The target is a phosphopantetheine-binding protein from Candidatus Rokubacteria bacterium, possibly one domain of a longer chain, and the binder is an antibody Fv made of a VH and a VL.

Target: MNDVSREVYRIVGETLRVPPGELRPDLPIRAIPNAESIKMLTVILKVEKQFDVEIPDEATFGIETVGQFDELVQMLAAERAAANAR
Starting design, VH then VL: VH: QVQLVQSGAEVKKPGASVKVSCETSGYTFTDYDISWVRQAPGHGLEWMGWIFTEVGGTNYAQKLQGRVTMTTDTSTSTAYMELRSLRSDDTAVYYCARLGYYDIPSAYWGQGTLVTVSS VL: DIQMTQSPSSVSASVGDRVTITCRASQGISDYLAWFQHKPGKAPKLLIYADGKLQSGVPSRFSGSGSGTDFTLTISSLQPEDFATYYCQQYYSLPYTFGQGTRLEIK

The predicted pose of the binder on its target:
């Protein structure tokens, strides 16, 4: 697990109150008891601040699992890093 | 300045109930859950359960299922633990603790509440 | 439930000694293990969490190591104030179980 993913899972687990042993990539976000829409907005804002990225609303369409959310953040973080290298 | 302040010691007879309070300050109450832990004299620490402070859901230790109820009052930032049908082996110091994940699992604890169950 | 087993049950040592306490989990818990110090009449105090991270305000003579199922708390140079009972706790999955404790006595 790379540094970006480690921080994504930390933010998700802390904000949505998921024990580390239950926080698997295939975990459906709907299965998380604390995953009300306001809490998911908090996760998004924390990730945006942590990685200095913007997560557009359309990018979250079809995100069903924690692993899918992590993949989205990894992609955005890589785009940010590529932009900074120029 | 995170503080958890518990209610005072109680003496109970077998069969009675006890309700211990845990008033929190120095943070937003619903940002963290509350767990309850007890220690009987001569024994180690025993996890009793936890309550999701924002939504009110609970998880109890299986041995206590049916005898324990954990609740919150968000308007006073206070958590409660009630233990019913008390037995002499429920004599213990009862602690509340702020439950964290990943970074800090249980860094902030109440001062403890002694509950003595004697005939 | 994940069972946590500590050893030894008690240890007696002199000021300045190196003390090692072990904790074993009944299944893998990665590095989601915490160490607490508990003195009579006081709340448990967090010393070490997550792969040996030292809690703020805890003296550097305390260290933790291990991963998976086998974990160690080390006090490198024992001080008189370290007389206490020490507990490990896993926070990998609910219920967050404790070890049975290790009582440290200072000669």
């Amino acid at each position: 697990m790379n540094d970006v993913s480690r921080e994504v899972y930390r933010i998700v687990g802390e904000t949505l109150r998921v024990p580390p042993g239950e926080l698997r990539p295939d975990l459906p976000i709907r299965a998380i008891p604390n995953a009300e829409s306001i809490k998911m907005l908090t996760v998004i804002l924390k990730v945006e601040k942590q990685f200095d990225v913007e997560i557009p609303d359309e990018a979250t369409f079809g995100i069903e699992t924690v692993g899918q959310f992590d993949e989205l953040v990894q992609m955005l973080a890589a785009e940010r890093a590529a932009a900074n290298a120029r | 300045q995170v503080q958890l302040v518990q209610s005072g010691a109680e003496v109970k007879k077998p069969g009675a109930s006890v309700k211990v309070s845990c008033e929190t300050s120095g943070y937003t109450f619903t940002d963290y859950d509350i767990s309850w832990v007890r220690q009987a004299p001569g024994h180690g620490l025993e996890w009793m359960g936890w309550i999701f402070t924002e939504v009110g859901g609970t998880n109890y230790a299986q041995k206590l299922q049916g005898r324990v109820t954990m609740t919150t009052d968000t308007s006073t930032s206070t958590a409660y633990m009630e233990l019913r049908s008390l037995r002499s082996d429920d004599t213990a110091v009862y602690y509340c603790a702020r439950l964290g994940y990943y970074d800090i699992p249980s860094a902030y604890w109440g001062q403890g509440t002694l509950v003595t169950v004697s005939s | 439930d994940i069972q946590m087993t500590q050893s030894p049950s008690s240890v007696s040592a002199s000021v300045g000694d190196r003390v090692t306490i072990t904790c074993r989990a009944s299944q893998g818990i990665s590095d989601y293990l915490a160490w607490f110090q508990h003195k009579p009449g006081k709340a448990p105090k967090l010393l070490i969490y997550a792969d040996g991270k030292l809690q703020s305000g805890v003296p550097s003579r305390f260290s933790g190591s291990g991963s998976g199922t086998d974990f160690t708390l080390t006090i490198s140079s024992l001080q008189p104030e370290d007389f206490a009972t020490y507990y490990c706790q896993q926070y990998y999955s609910l219920p967050y179980t404790f070890g049975q404790g290790t009582r440290l006595e200072i000669k």

All structures and outcomes here were computed by a model; no experiment has confirmed any of them. Residues are numbered sequentially along each chain.

The site joined a loop holding the target's Arg17 and Pro19 to a helix beginning around Pro20 and Gly21, with Lys39 on another helix. In the starting design, VH Asp33 formed a salt bridge with Arg17 and VH Glu54 formed one with Lys39, while the backbones of VH Thr30 and Asp31 hydrogen-bonded to Arg17. VH Tyr101 lay against Arg17, Val18 and Pro19, and VH Tyr102 reached Pro20 and the residues before the loop. From the VL, Tyr32 and Tyr92 covered Pro20, Leu94 and Tyr96 covered Pro19, and Tyr92 also shared a backbone hydrogen bond with Gly21. Each mutant below was built on the incumbent, the best design at that point.

The first mutant carried VL tyrosine 96 to lysine, in CDR-L3, and predicted binding was weaker, so the starting design stayed the incumbent. Tyr96 had rested on the target's Pro19; Lys96 could not be placed reliably. A likely reason is that a charged, flexible chain is a poor replacement for an aromatic ring against proline.

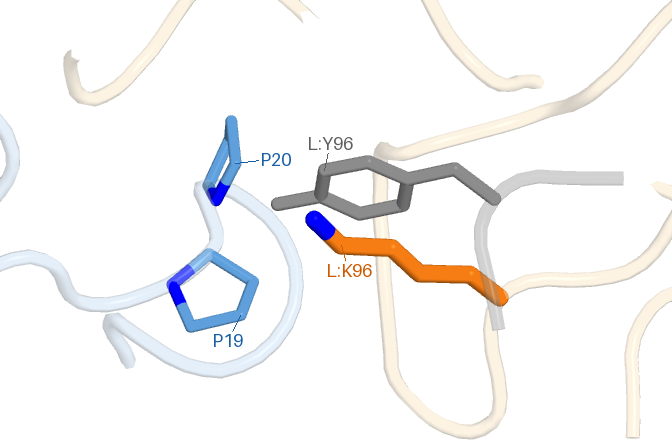
VL tyrosine 96 to lysine near the target's Pro19 and Pro20, with the old side chain in gray, the new one in orange and target residues in blue. Only one of the repeated predictions is pictured each time, with dashes for its possible hydrogen bonds; some don't hold up in repeat predictions, and the text doesn't count them.

Next came VL tyrosine 92 to arginine, also in CDR-L3. The substitution was predicted to be severely damaging and was dropped. Tyr92 had packed on Pro20 and Gly21 and hydrogen-bonded to Gly21 through its backbone, whereas Arg92 had no dependable modelled position. Here too, charge probably suited the proline surface less well than an aromatic ring.

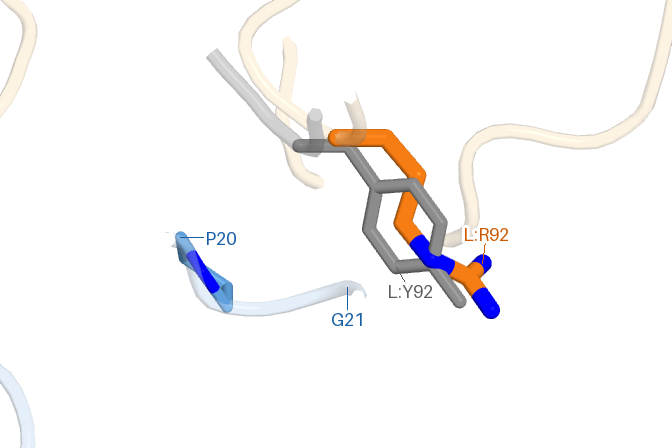
VL tyrosine 92 to arginine, laid onto the earlier design's pose, with the target's Pro20 and Gly21.

The following mutant paired VH threonine 30 to isoleucine, in CDR-H1, with VL leucine 94 to tryptophan, in CDR-L3. It brought a predicted gain and became the incumbent. Ile30 kept the backbone hydrogen bond to Arg17. Trp94 stayed on Pro19 and added a backbone hydrogen bond to the target's Glu22, and VH Glu54 gained a salt bridge with Arg17. The larger aromatic surface of tryptophan may have helped, but the pair was not separated.

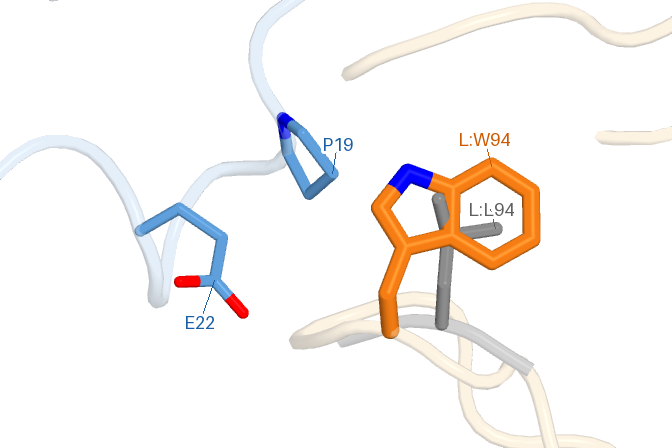
VL leucine 94 to tryptophan beside the target's Pro19 and Glu22.

VH tyrosine 101 to phenylalanine, in CDR-H3, was computed to be unfavorable, and the incumbent stood. Tyr101 had packed on Arg17 and Pro19; Phe101 held no lasting contact with the target. Only a hydroxyl was removed, so that group may have mattered, although the contacts do not show how.

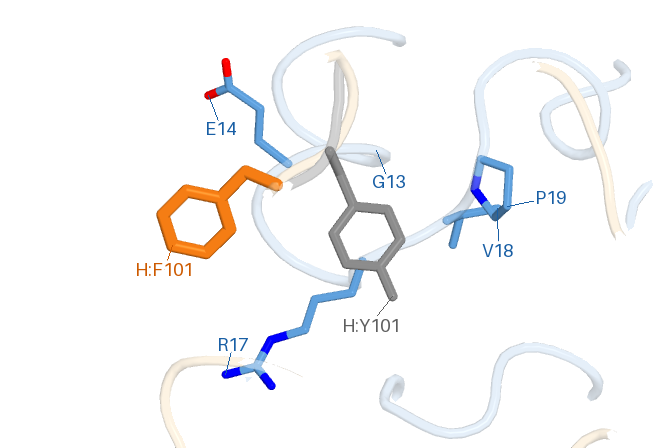
VH tyrosine 101 to phenylalanine, with the target's Gly13, Glu14, Arg17, Val18 and Pro19.

Another double mutant combined VH tyrosine 101 to leucine with VL tyrosine 92 to glutamine. The calculation strongly disfavored it, and neither substitution was kept. Neither new side chain could be positioned with confidence, leaving the old packing on Arg17, Pro19, Pro20 and Gly21 without a clear replacement. Both substitutions removed an aromatic ring, which may explain the result, but their shares cannot be told apart.

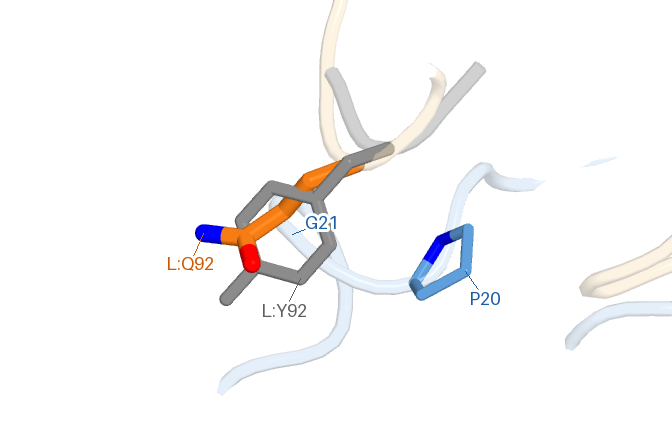
VL tyrosine 92 to glutamine at the target's Pro20 and Gly21.

With VH tyrosine 101 to lysine, predicted binding was again weaker than the incumbent's, which was retained. Lys101 made no stable contact, the Glu54 salt bridge with Arg17 disappeared, and VH Tyr102 left Pro20. VH Asp33 did regain packing on Arg17. Placing a positive charge near the target's positive Arg17 was probably unhelpful.

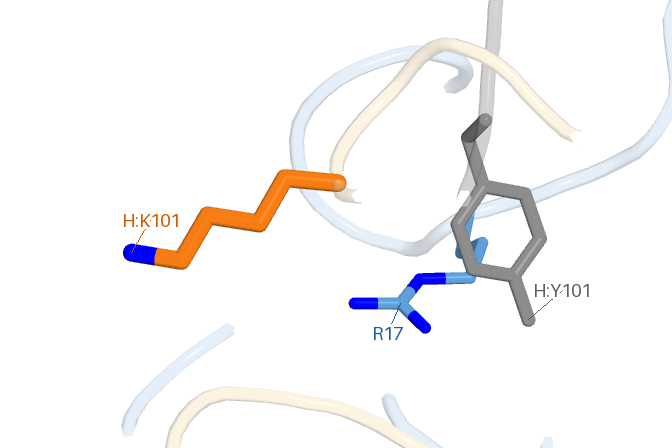
VH tyrosine 101 to lysine near the target's Arg17, with the old binder laid onto the new pose.

The next mutant joined VH phenylalanine 52 to tyrosine, in CDR-H2, with VH tyrosine 101 to aspartate. The combination was predicted to be advantageous and became the incumbent. Phe52 had packed only on Pro33; Tyr52 packed on Arg17, Pro33 and Asn34, and its side chain hydrogen-bonded to the backbone of Arg17. Asp101 made no steady contact. The pose moved, costing the backbone hydrogen bonds from Ile30 and Asp31 and the Glu54 link to Arg17. Tyrosine's added hydroxyl plausibly contributed, but the credit belongs to the pair.

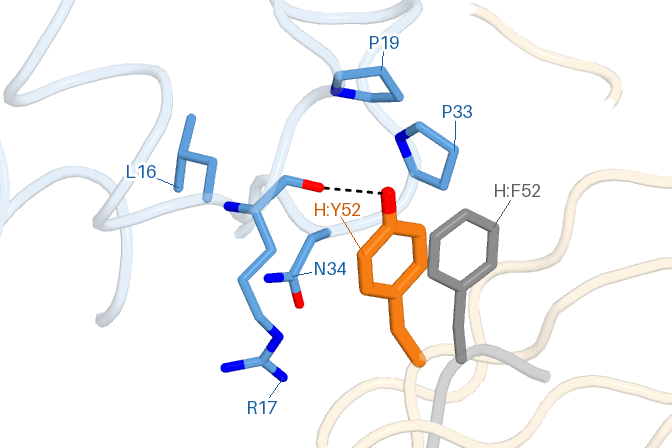
VH phenylalanine 52 to tyrosine among the target's Leu16, Arg17, Pro19, Pro33 and Asn34.

VH valine 55 to asparagine, also in CDR-H2, gave a predicted loss and was not carried forward. Val55 had packed on the target's Asn34 and Glu36; Asn55 formed a hydrogen bond to Asn34 instead. That polar contact apparently did not repay the lost nonpolar packing, even though Asp31 and Asp33 gained contacts with Arg17.

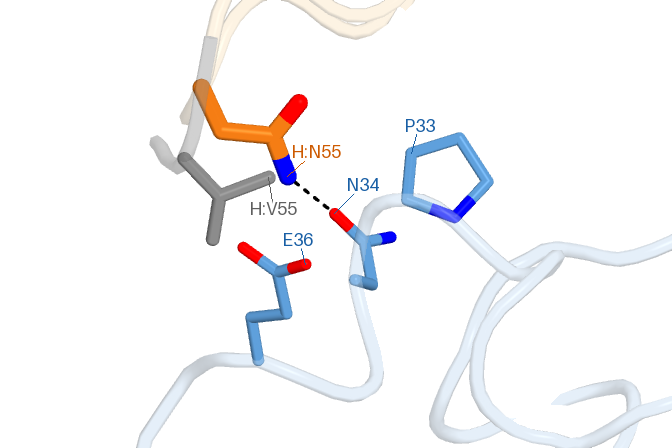
VH valine 55 to asparagine, with the target's Pro33, Asn34 and Glu36.

VH valine 55 to phenylalanine was then combined with VH threonine 58 to alanine, and the result was computed to be highly unfavorable; the incumbent remained. Phe55 touched Asn34 and Ser37, while Ala58 lost what had been only a marginal contact with Pro33. The bulk of phenylalanine may have been awkward here, but the contacts do not account for so large a drop, and the substitutions were not separated.

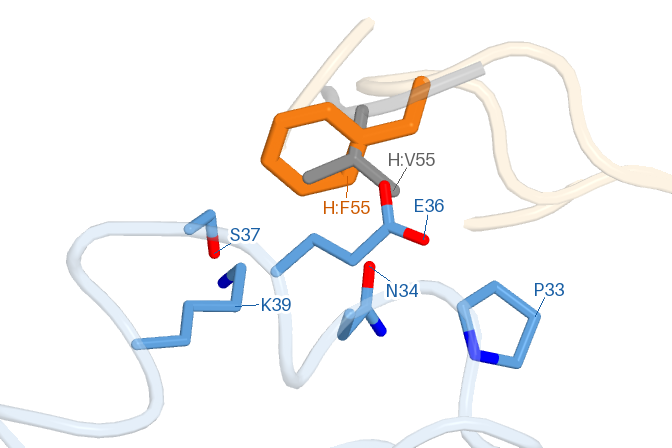
VH valine 55 to phenylalanine, with the target's Pro33, Asn34, Glu36, Ser37 and Lys39.

VH valine 55 to isoleucine came together with VL serine 93 to glycine, in CDR-L3. Predicted binding was far weaker, so both were discarded. Ile55 preserved the packing on Asn34 and Glu36, whereas Gly93 gave up Ser93's packing on Gly21. Removing the serine side chain may have been the costlier change, but this mutant cannot prove it.

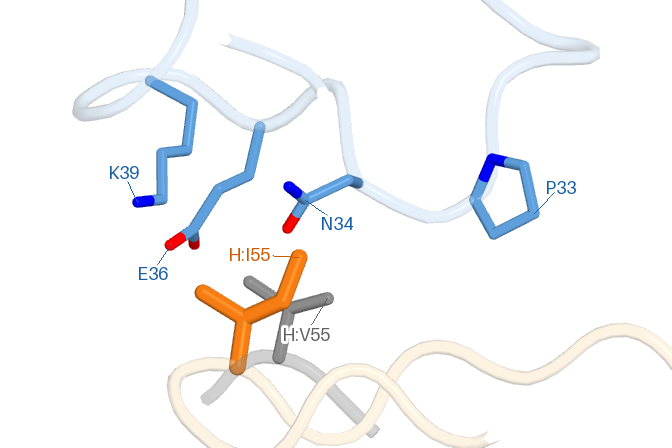
VH valine 55 to isoleucine, with the target's Pro33, Asn34, Glu36 and Lys39.

VL tyrosine 32 to valine, in CDR-L1, was predicted to be tolerated, with essentially no change, and the incumbent was kept. Tyr32 had packed on Pro20, which Val32 only grazed. The ring's contact therefore seems to have added little to the predicted binding.

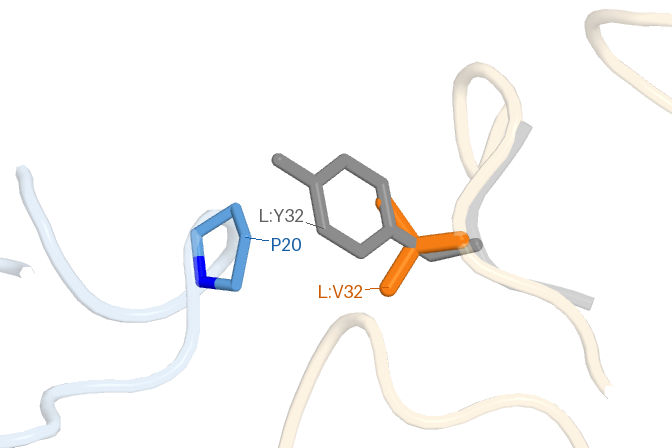
VL tyrosine 32 to valine at the target's Pro20.

Changing VL tryptophan 94 to glycine was strongly disfavored by the calculation, and tryptophan stayed. The backbone hydrogen bond to Glu22 survived, but the packing on Pro19, Glu22 and Pro33 vanished. The pose also shifted, and VH Tyr52 lost its contacts with Arg17 and Asn34. Losing a large aromatic side chain is the likeliest cause.

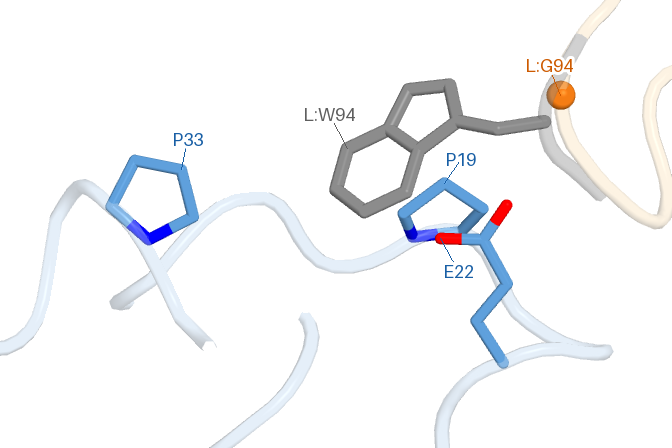
VL tryptophan 94 to glycine, with the target's Pro19, Glu22 and Pro33.

Two VL substitutions followed together: tyrosine 92 to phenylalanine and tyrosine 96 to arginine. The mutant suffered a large predicted loss and was set aside. Phe92 retained the packing on Pro20 and Gly21 and the backbone hydrogen bond, while Arg96 lost its hold on Pro19. That points toward the charged residue at 96, without clearing phenylalanine at 92.

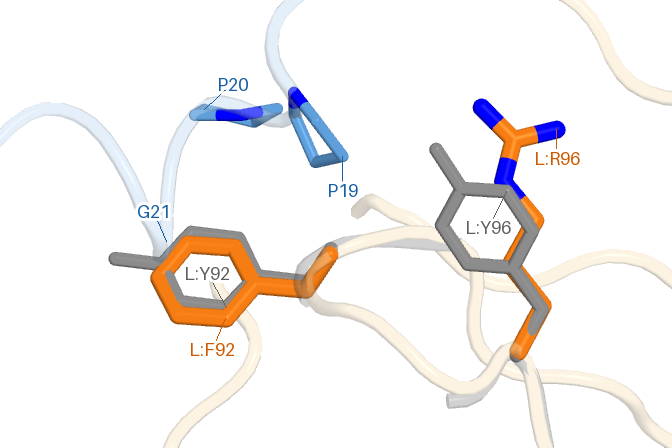
VL tyrosine 92 to phenylalanine and tyrosine 96 to arginine, with the target's Pro19, Pro20 and Gly21.

VL tyrosine 96 to phenylalanine, tested alone, was favored by the calculation and became the incumbent. Phe96 still packed on Pro19, Asp31 regained its backbone hydrogen bond to Arg17, and Val55 moved from Asn34 and Glu36 to Pro33. A less polar ring may simply suit proline better.

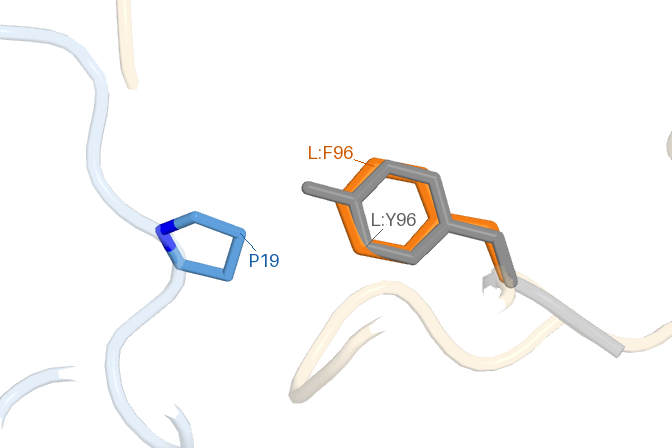
VL tyrosine 96 to phenylalanine against the target's Pro19.

VL tryptophan 94 to leucine was predicted to be damaging, and the incumbent held. Leu94 kept the Pro19 contact and the backbone hydrogen bond to Glu22, but not the packing on Glu22. Its smaller, non-aromatic side chain probably covered less of the target, and a new hydrogen bond from Ser93 to Glu22 did not compensate.

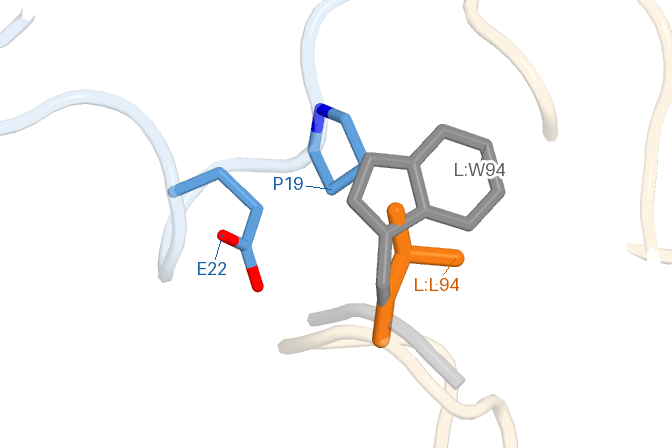
VL tryptophan 94 to leucine, with the target's Pro19 and Glu22.

The best design was therefore the one that gained phenylalanine at VL 96. It carried isoleucine 30, tyrosine 52 and aspartate 101 in the VH, and tryptophan 94 and phenylalanine 96 in the VL. Its predicted binding was far stronger than the starting design's.

Final design, VH then VL: VH: QVQLVQSGAEVKKPGASVKVSCETSGYTFIDYDISWVRQAPGHGLEWMGWIYTEVGGTNYAQKLQGRVTMTTDTSTSTAYMELRSLRSDDTAVYYCARLGDYDIPSAYWGQGTLVTVSS VL: DIQMTQSPSSVSASVGDRVTITCRASQGISDYLAWFQHKPGKAPKLLIYADGKLQSGVPSRFSGSGSGTDFTLTISSLQPEDFATYYCQQYYSWPFTFGQGTRLEIK

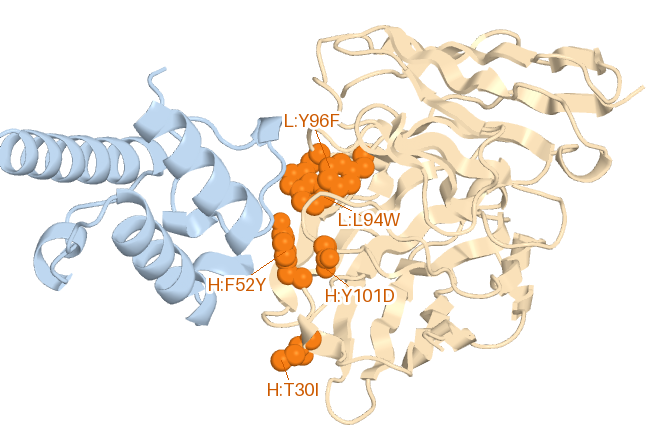
The whole final complex, with the target in pale blue, the binder in pale orange and the side chains that differ from the start as orange spheres.

For this target, the predictions favor aromatic side chains from the VL over Pro19 and Pro20. Position 96 wants a ring without charge, phenylalanine ahead of tyrosine; position 94 wants tryptophan, since leucine and glycine both fell short. Position 92 is best left as tyrosine: arginine failed alone, and glutamine and phenylalanine failed only in company. Position 32 is more forgiving. In the VH, acidic Asp33 and Glu54 suit the basic Arg17 and Lys39, though neither was varied. Tyrosine 52 looks valuable for reaching Arg17, Pro33 and Asn34, but it arrived with aspartate 101, so neither has been proven alone. At 101, phenylalanine and lysine were both unfavorable in the earlier tyrosine background. Valine 55 is the safest choice, as asparagine was worse and the larger replacements were tested only in pairs. Above all, avoid positive charge at VL 92 and 96, and avoid stripping away the side chain at VL 94.